Designing a helical minibinder against RsfS

This site on the bacterial ribosomal silencing factor RsfS poses a problem of mixed chemistry. Aromatic and aliphatic side chains are spread over a loop, a sheet and a helical region, with charged groups among them. A binder has to cover the greasy surface without leaving those charges buried and unpaired. All structures and binding effects described here were computed, and none was measured.

The target sequence: MTASEETVGQILQLIEEKKGEQTVVLDLEDAPWGTDFFVLTGADNPKQLRAIAENIRKGLDAEPFAVEGLNSKTWIVLDYGDVIVHVLDRRARQFYDLEGLWDERVIEAAGDR

The starting binder, 75 residues long: ESIEERIEELKEELKRAWRRNKEEAEEEFEELMESGDEDDEEEIERRKRELRLNAIRQLIEVAEKIMEKAEELAR

Predicted structure:
Amino acid sequence: MTASEETVGQILQLIEEKKGEQTVVLDLEDAPWGTDFFVLTGADNPKQLRAIAENIRKGLDAEPFAVEGLNSKTWIVLDYGDVIVHVLDRRARQFYDLEGLWDERVIEAAGDR
Amino acid sequence: ESIEERIEELKEELKRAWRRNKEEAEEEFEELMESGDEDDEEEIERRKRELRLNAIRQLIEVAEKIMEKAEELAR
């Protein structure tokens, strides 16, 4: 298990603690994006959106290199380098279909049910 | 044309714009990796982070614009 895979596992647990919805992992290890994984998850409302993002920030032993949309009600990004986390509200998640842009790279096992 | 059909057209517009943005970003990443100087690994990593952030920001900006158009149609 690589360090980036361990980081993904920690993030997935922190998302589950705040009941993130439809969580998926995109494997970008052999894609030219300068990162190993995207982790996508959904939130039902802005309070849950922020709670997920904050739980990840408090629970990881590293600081993100960048945070986008922390005051957004719809889409927050946490950039940890080898892993990029996307937290989207339910409406944005359904309309955008972000994982469809990389649908051949989806490796989330828990969401396949 | 119904409102539902107009909204689906906006979703297709988003898909096309996002695929173009993704391809452009991937070309920039490939150029960076080909031109990188191994003597300055921290600079290369910083450039990768900036490129990644800019690419993601572009996806967000396009998506928000198209979502706004869809919301205007639904009113």
């Amino acid at each position: 298990m690589t360090a980036s895979e361990e980081t993904v596992g920690q993030i997935l647990q922190l998302i589950e603690e705040k009941k993130g919805e439809q969580t998926v992992v995109l494997d970008l290890e052999d894609a030219p994006w300068g990162t190993d994984f995207f982790v996508l998850t959904g939130a039902d409302n802005p309070k849950q959106l922020r709670a997920i993002a904050e739980n990840i920030r408090k629970g990881l032993d590293a600081e993100p290199f960048a945070v986008e949309g922390l005051n957004s009600k719809t889409w927050i990004v946490l950039d940890y380098g080898d892993v990029i986390v996307h937290v989207l509200d339910r409406r944005a998640r359904q309309f955008y279909d972000l994982e469809g842009l990389w649908d051949e790279r989806v490796i989330e096992a828990a969401g396949d049910r | 044309e119904s409102i539902e059909e107009r909204i689906e057209e906006l979703k297709e517009e988003l898909k096309r714009a996002w695929r173009r943005n993704k391809e452009e970003a991937e070309e920039e990443f490939e150029e960076l990796m080909e031109s990188g100087d191994e003597d300055d690994e921290e600079e290369i990593e910083r450039r990768k982070r900036e490129l990644r952030l800019n690419a993601i920001r572009q996806l967000i900006e396009v998506a928000e614009k198209i979502m706004e158009k869809a919301e205007e149609l639904a009113r």

The binder used two helices. The first ran from target F95 and Y96 to the loop carrying P32 and W33, and the second returned across the target's sheet toward F95. Each variant was compared with its parent, the best design up to that point.

The first variant combined A25I, E26Y, R52F and L59F. Binder A25 and E26 lay against target W33, and binder L59 against target L101. Binder R52 paired with target D79 and hydrogen-bonded to the G34 backbone. The modelled interaction became much weaker, and no reliable placement emerged. Phenylalanine cannot reproduce the arginine's polar bonds, a plausible cause, though any of the mutations could have contributed.

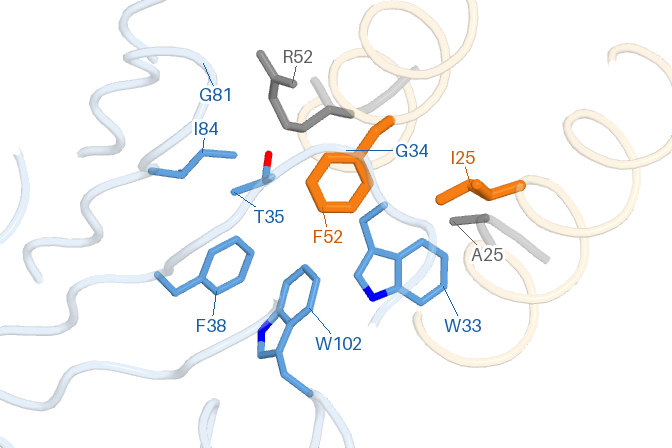
R52F and A25I near target W33, G34 and I84, with old side chains in gray, new ones in orange and target residues in blue. These views use one predicted model apiece and draw its polar contacts as dashes; the text follows the consensus of the predictions, so the two can differ.

Next came R19E, F29I and I60M. On the first helix, R19 grazed target L101 and F29 covered target P32 and W33; on the second, I60 met target W75. The predicted interaction weakened. Isoleucine kept the loop contacts and methionine reached target E68 and V77 as well as W75, so the contacts do not readily explain the loss.

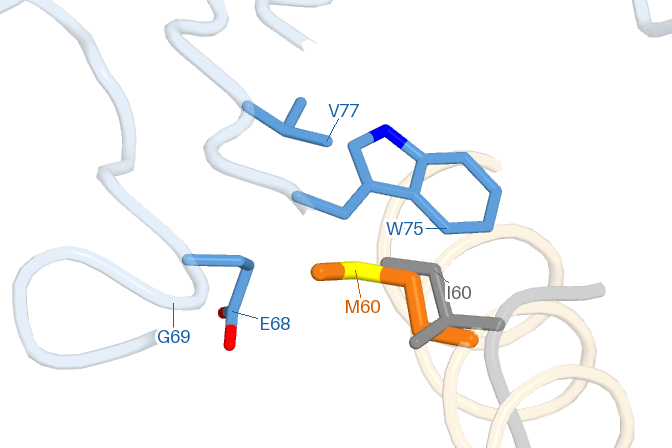
I60M beside target E68, W75 and V77.

F29D, L53N, R57Y and E71W altered both helices. Binder F29 had covered the target loop and L53 had rested on target A66 and E68, while binder R57 and E71 formed salt bridges with target E68 and R91, respectively. The result was a far weaker modelled interaction with no dependable pose. Making two packing residues polar while removing those charge pairs probably left too little complementarity.

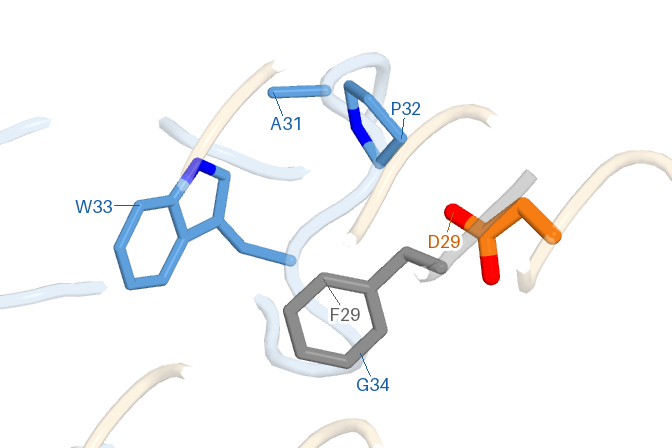
F29D near target P32 and W33, with the variant laid onto the parent's pose.

In the variant carrying E34A, L59V and E72R, only L59 had been in steady contact with the target, at L101. Computed binding fell sharply. Valine merely brushed target W75, and the other two positions stayed out of the interface. Lost hydrophobic reach is a reasonable reading, although the change in charge may also have mattered.

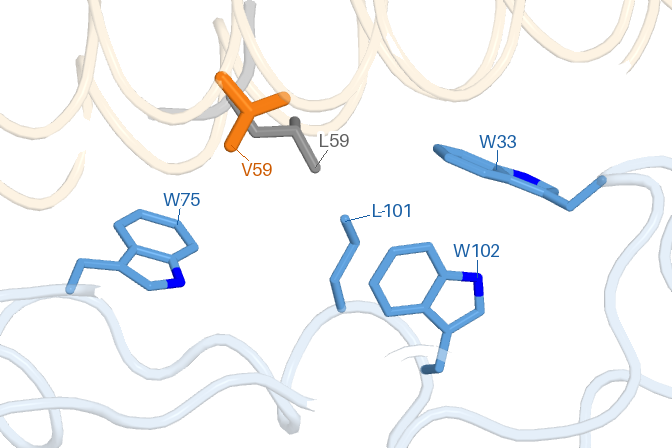
L59V among target W33, W75, L101 and W102.

L14A, E30Q and M67L followed. Binder L14 and M67 both lay against target F95 and Y96, and binder E30 touched target P32. The modelled interaction was much weaker, and the binder shifted. A14 and L67 no longer reached target F95, Q30 left the interface, and binder W18 moved from target W75, Y96 and L98 toward W33 and W102. This suggests that packing around the aromatic pair helped hold the helices in register.

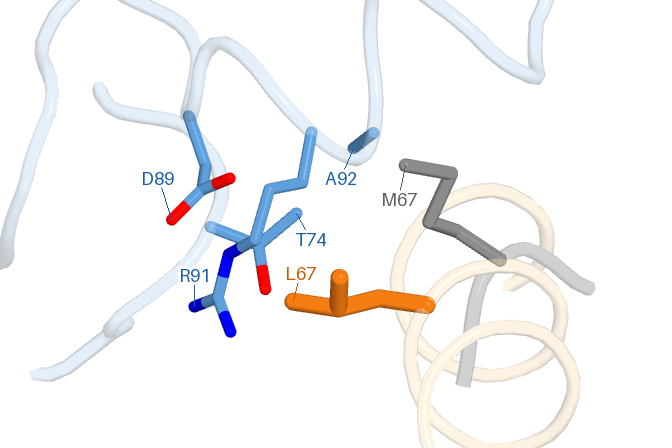
M67L near target T74, R91 and A92, with the old binder laid onto the new pose.

Another variant placed R52K, A63G, M67R and E71M along the second helix. R52 and E71 had paired with target D79 and R91, while A63 and M67 both met target Y96. Predicted binding dropped steeply. Lysine kept the D79 salt bridge but hydrogen-bonded to the backbone of target G81 instead of G34. Glycine scarcely reached Y96, binder R67 lay against the target aromatics, and M71 lost touch with the target. A charge on that greasy patch and a glycine within the helix are both likely costs.

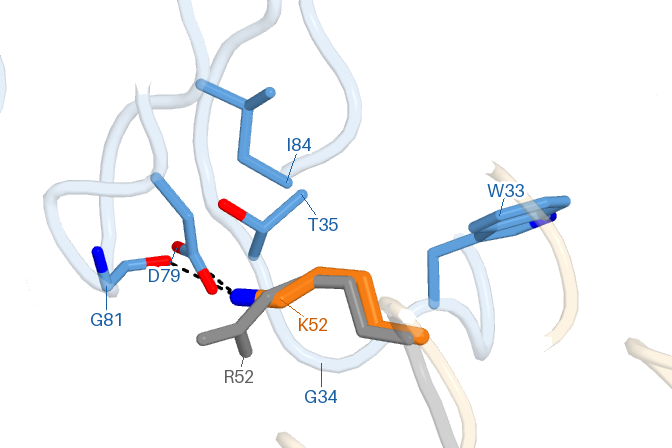
R52K with target G34, D79, G81 and I84.

K48R, A55N and E64A changed a lysine skimming target G34, an alanine against target W33 and a glutamate loosely near target T74 and Y96. The modelled interaction weakened greatly. Arginine settled onto G34, but N55 made no steady contact, and binder K22 also lost W33. A polar amide was probably a poor replacement for a methyl group beside the indole ring.

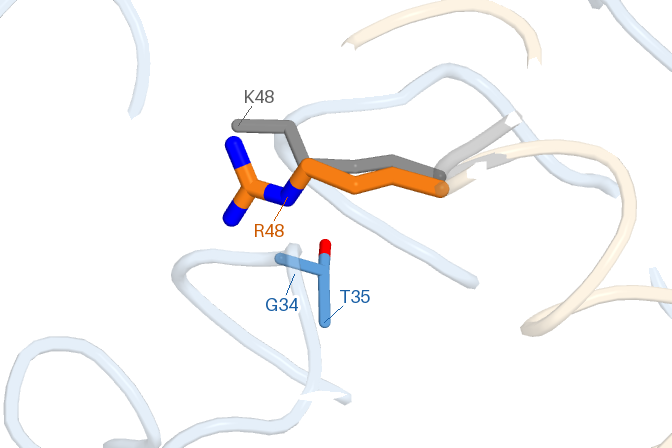
K48R beside target G34 and T35.

The next set was E26K, R52N, I60V and A63W. Binder E26 and R52 had hydrogen-bonded to the target loop, while I60 and A63 sat on target W75 and Y96. The computed interaction came out far weaker, with the binder's position unresolved. Asparagine lacks the length and charge to pair with target D79 as arginine did, and tryptophan may not have fitted in an alanine's space.

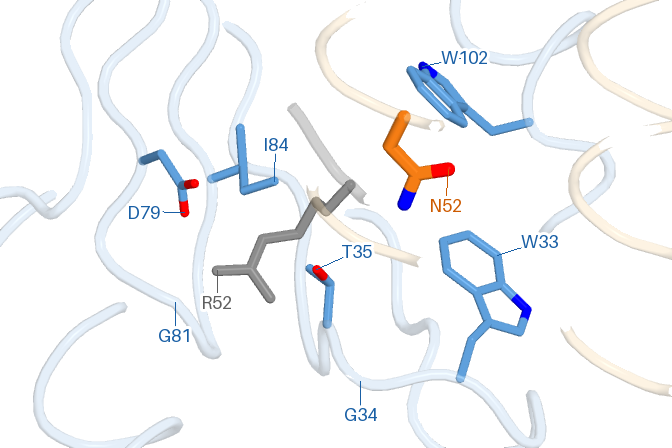
R52N near target W33, G34 and D79.

K11F, W18G, R19M and F29L all fell on the first helix. W18 had nestled among target W75, Y96, L98 and L101; K11 met target F95, R19 grazed L101, and F29 covered the loop. Here the modelled interaction was much weaker. F11 and L29 kept their predecessors' partners and M19 gained firmer contact with target L101, but glycine left the tryptophan's site almost empty. That vacancy seems the likeliest cause.

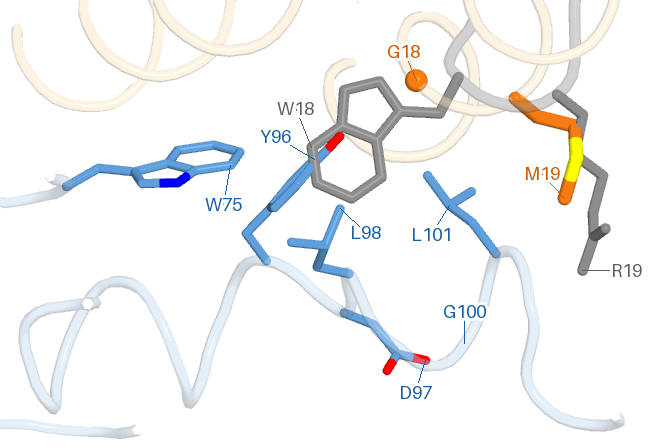
W18G and R19M with target W75, Y96, L98 and L101.

K22R, R52I, L59P and E64R were then tried together. Binder K22 had lain along target W33, L101 and W102, with R52 at target D79, L59 at L101, and E64 only lightly engaged. Predicted binding was far weaker, and no trustworthy complex formed in the model. Proline probably disrupted the second helix, and isoleucine could not supply the salt bridge.

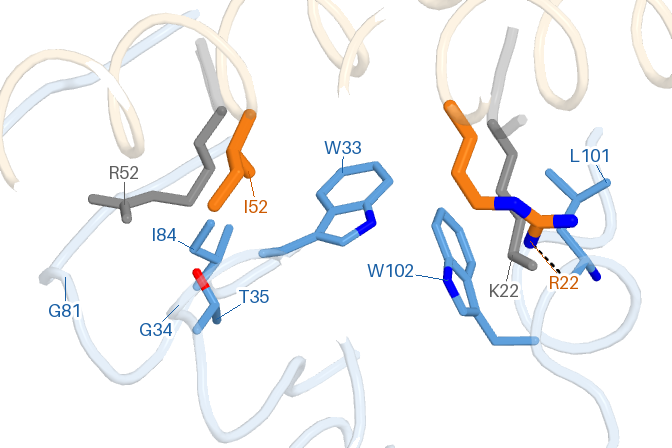
R52I and K22R near target W33, G34, I84 and W102.

K22R was also combined with A55V and A70L. Binder K22 and A55 both touched target W33, and binder A70 touched target F95. The modelled interaction got weaker. Valine and leucine kept those partners, while R22 left W33, hydrogen-bonded to the target L101 backbone and approached target R105. Binder M67 and E71 also lost target R91. Repulsion between R22 and R105, or the loosening at R91, could account for the decline.

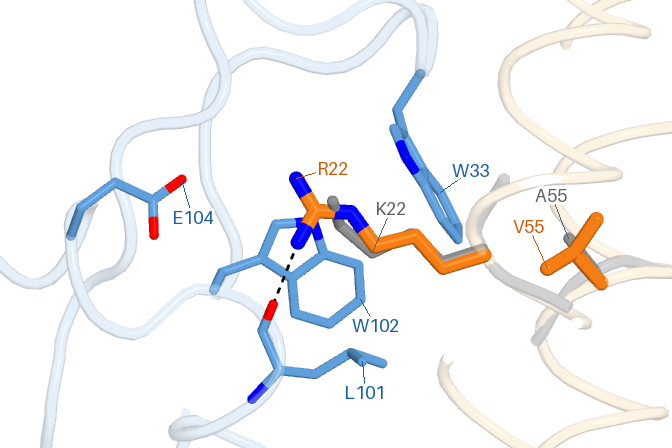
K22R and A55V beside target W33, L101 and W102.

L14Y, E26D, R49K and L59V replaced residues that touched, in order, target F95 and Y96, P32 and W33, F65, and L101. The computed interaction weakened severely, leaving no credible pose to inspect. Tyrosine may have crowded the aromatic patch while the shorter side chains lost reach. L59V had now appeared in two large losses, though never alone.

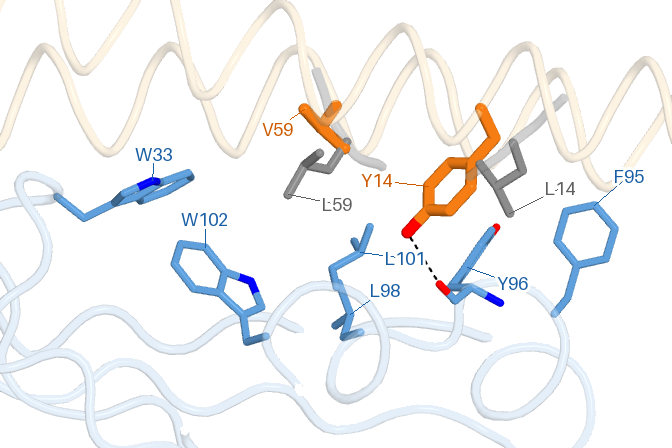
L14Y and L59V with target F95, Y96, L98 and L101.

E26L, R49H and I60Y changed the binder's contacts with the target loop, F65 and W75, respectively. Modelled binding was much weaker, and the binder could not be placed with confidence. Leucine cannot make the glutamate's hydrogen bond to target W33, and a rigid tyrosine may have been too bulky against the sheet.

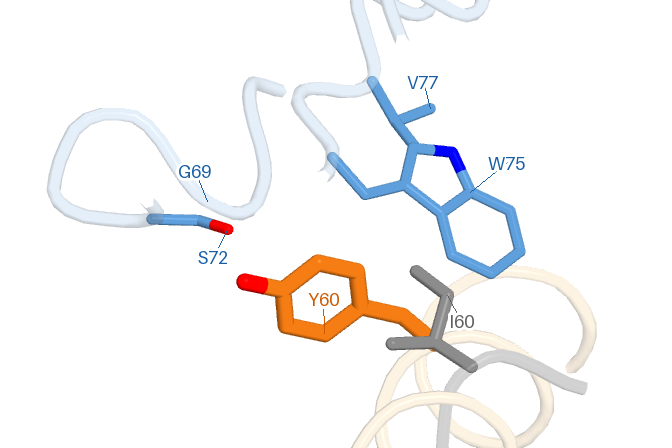
I60Y near target G69, S72, W75 and V77.

With the starting design still the parent, K48Q, I66L and M67Y were introduced. K48 had skimmed target G34, I66 met target F95, and M67 lay against target R91, F95 and Y96. The modelled interaction got stronger, and this variant became the parent. Tyrosine kept the methionine's partners and added target T74 and A92. L66 stayed on F95, now joined by binder I7 and L10, while Q48 remained peripheral. Fuller enclosure of the aromatic patch probably outweighed losses such as the salt bridge from binder E71, although no mutation was tested separately.

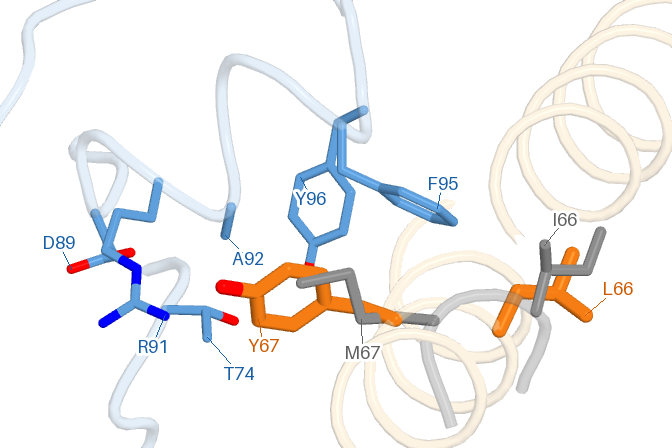
M67Y and I66L against target T74, R91, A92, F95 and Y96.

That parent received K15R, F29I, A55F and I60M. K15 had only just reached target D97, F29 and A55 touched target W33, and I60 rested on target W75. The predicted interaction strengthened, and all four mutations were carried forward. R15 formed a salt bridge with D97, F55 spanned target W33 and W102, I29 stayed on the loop, and M60 extended across target E68, W75 and V77. Binder Q48 gained a hydrogen bond to the target P32 backbone, while binder E26 and E64 lost theirs to target W33 and T74. Since F29I and I60M had earlier appeared in a weaker variant, K15R and A55F are the more tempting explanation, but the parent also differed.

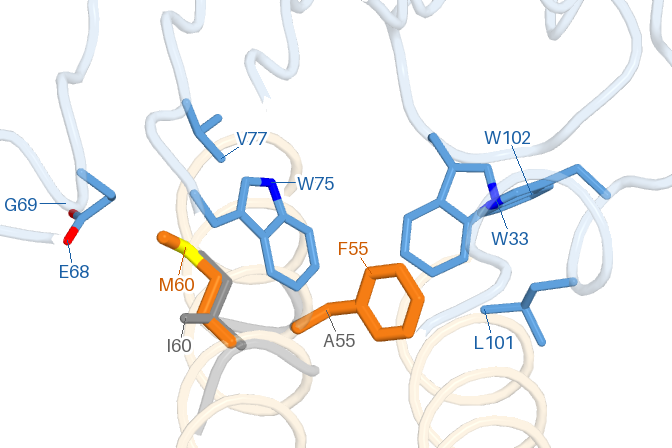
I60M and A55F with target W33, E68, W75, V77 and W102.

R19E, Y67F and K69Q were made on the updated parent. R19 grazed target L101, Y67 filled the patch between target T74 and Y96, and K69 had no steady partner. The modelled interaction was essentially unchanged, so the parent was kept. Phenylalanine touched the same residues as tyrosine, E19 and Q69 contributed little or no contact, and binder E71 again paired with target R91. The ring at position 67 therefore seemed to matter more than its hydroxyl.

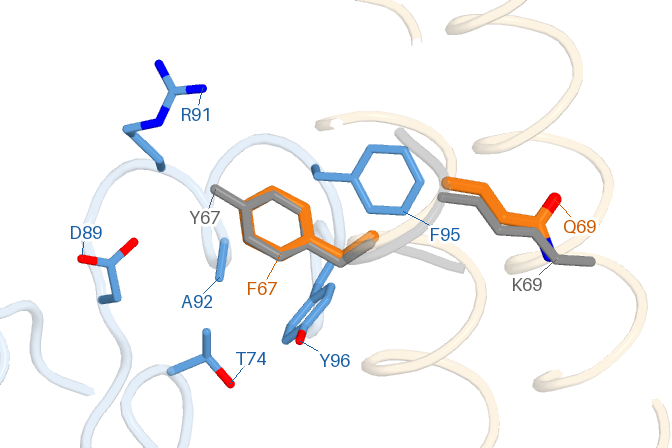
Y67F and K69Q shown with target T74, R91, F95 and Y96.

The best design overall carried K15R, F29I, K48Q, A55F, I60M, I66L and M67Y. It had a confidently modelled interface and was predicted to bind more strongly than the start.

Its sequence: ESIEERIEELKEELRRAWRRNKEEAEEEIEELMESGDEDDEEEIERRQRELRLNFIRQLMEVAEKLYEKAEELAR

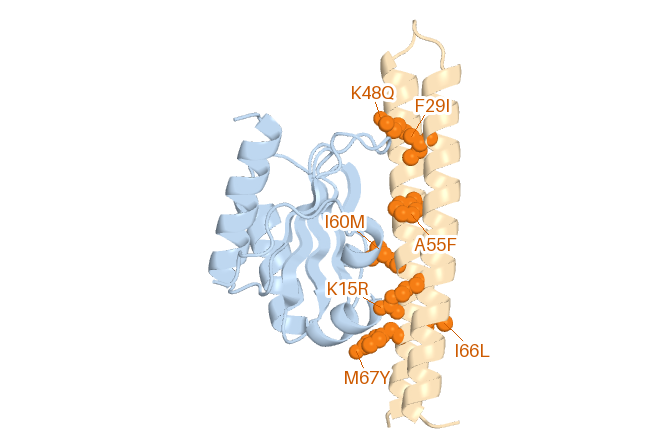
The whole final complex, with the target in pale blue, the binder in pale orange and side chains that differ from the start as orange spheres.

The predictions favored a binder that covers both aromatic ends of this site. Around target F95 and Y96, that meant leucine at binder position 14, tryptophan at 18 and tyrosine or phenylalanine at 67, supported by aliphatic residues at 7, 10 and 66 and alanines at 63 and 70. At target P32, W33 and W102, it meant a hydrophobic residue at binder position 29 and phenylalanine at 55. Between the ends, binder L53, I56 and M60 covered the sheet, and arginines at 15, 52 and 57 paired with target D97, D79 and E68.

The cautions are less certain, because mutations always came in groups. Every variant that replaced binder R52, E26 or L59 was predicted to bind much more weakly, even when the charge or hydrophobic character was preserved. The predictions also argued against hollowing out positions 14 and 18, putting polar or charged groups at 29, 55 or 67, placing bulky rings at 60 or 63, and introducing glycine or proline into the helices.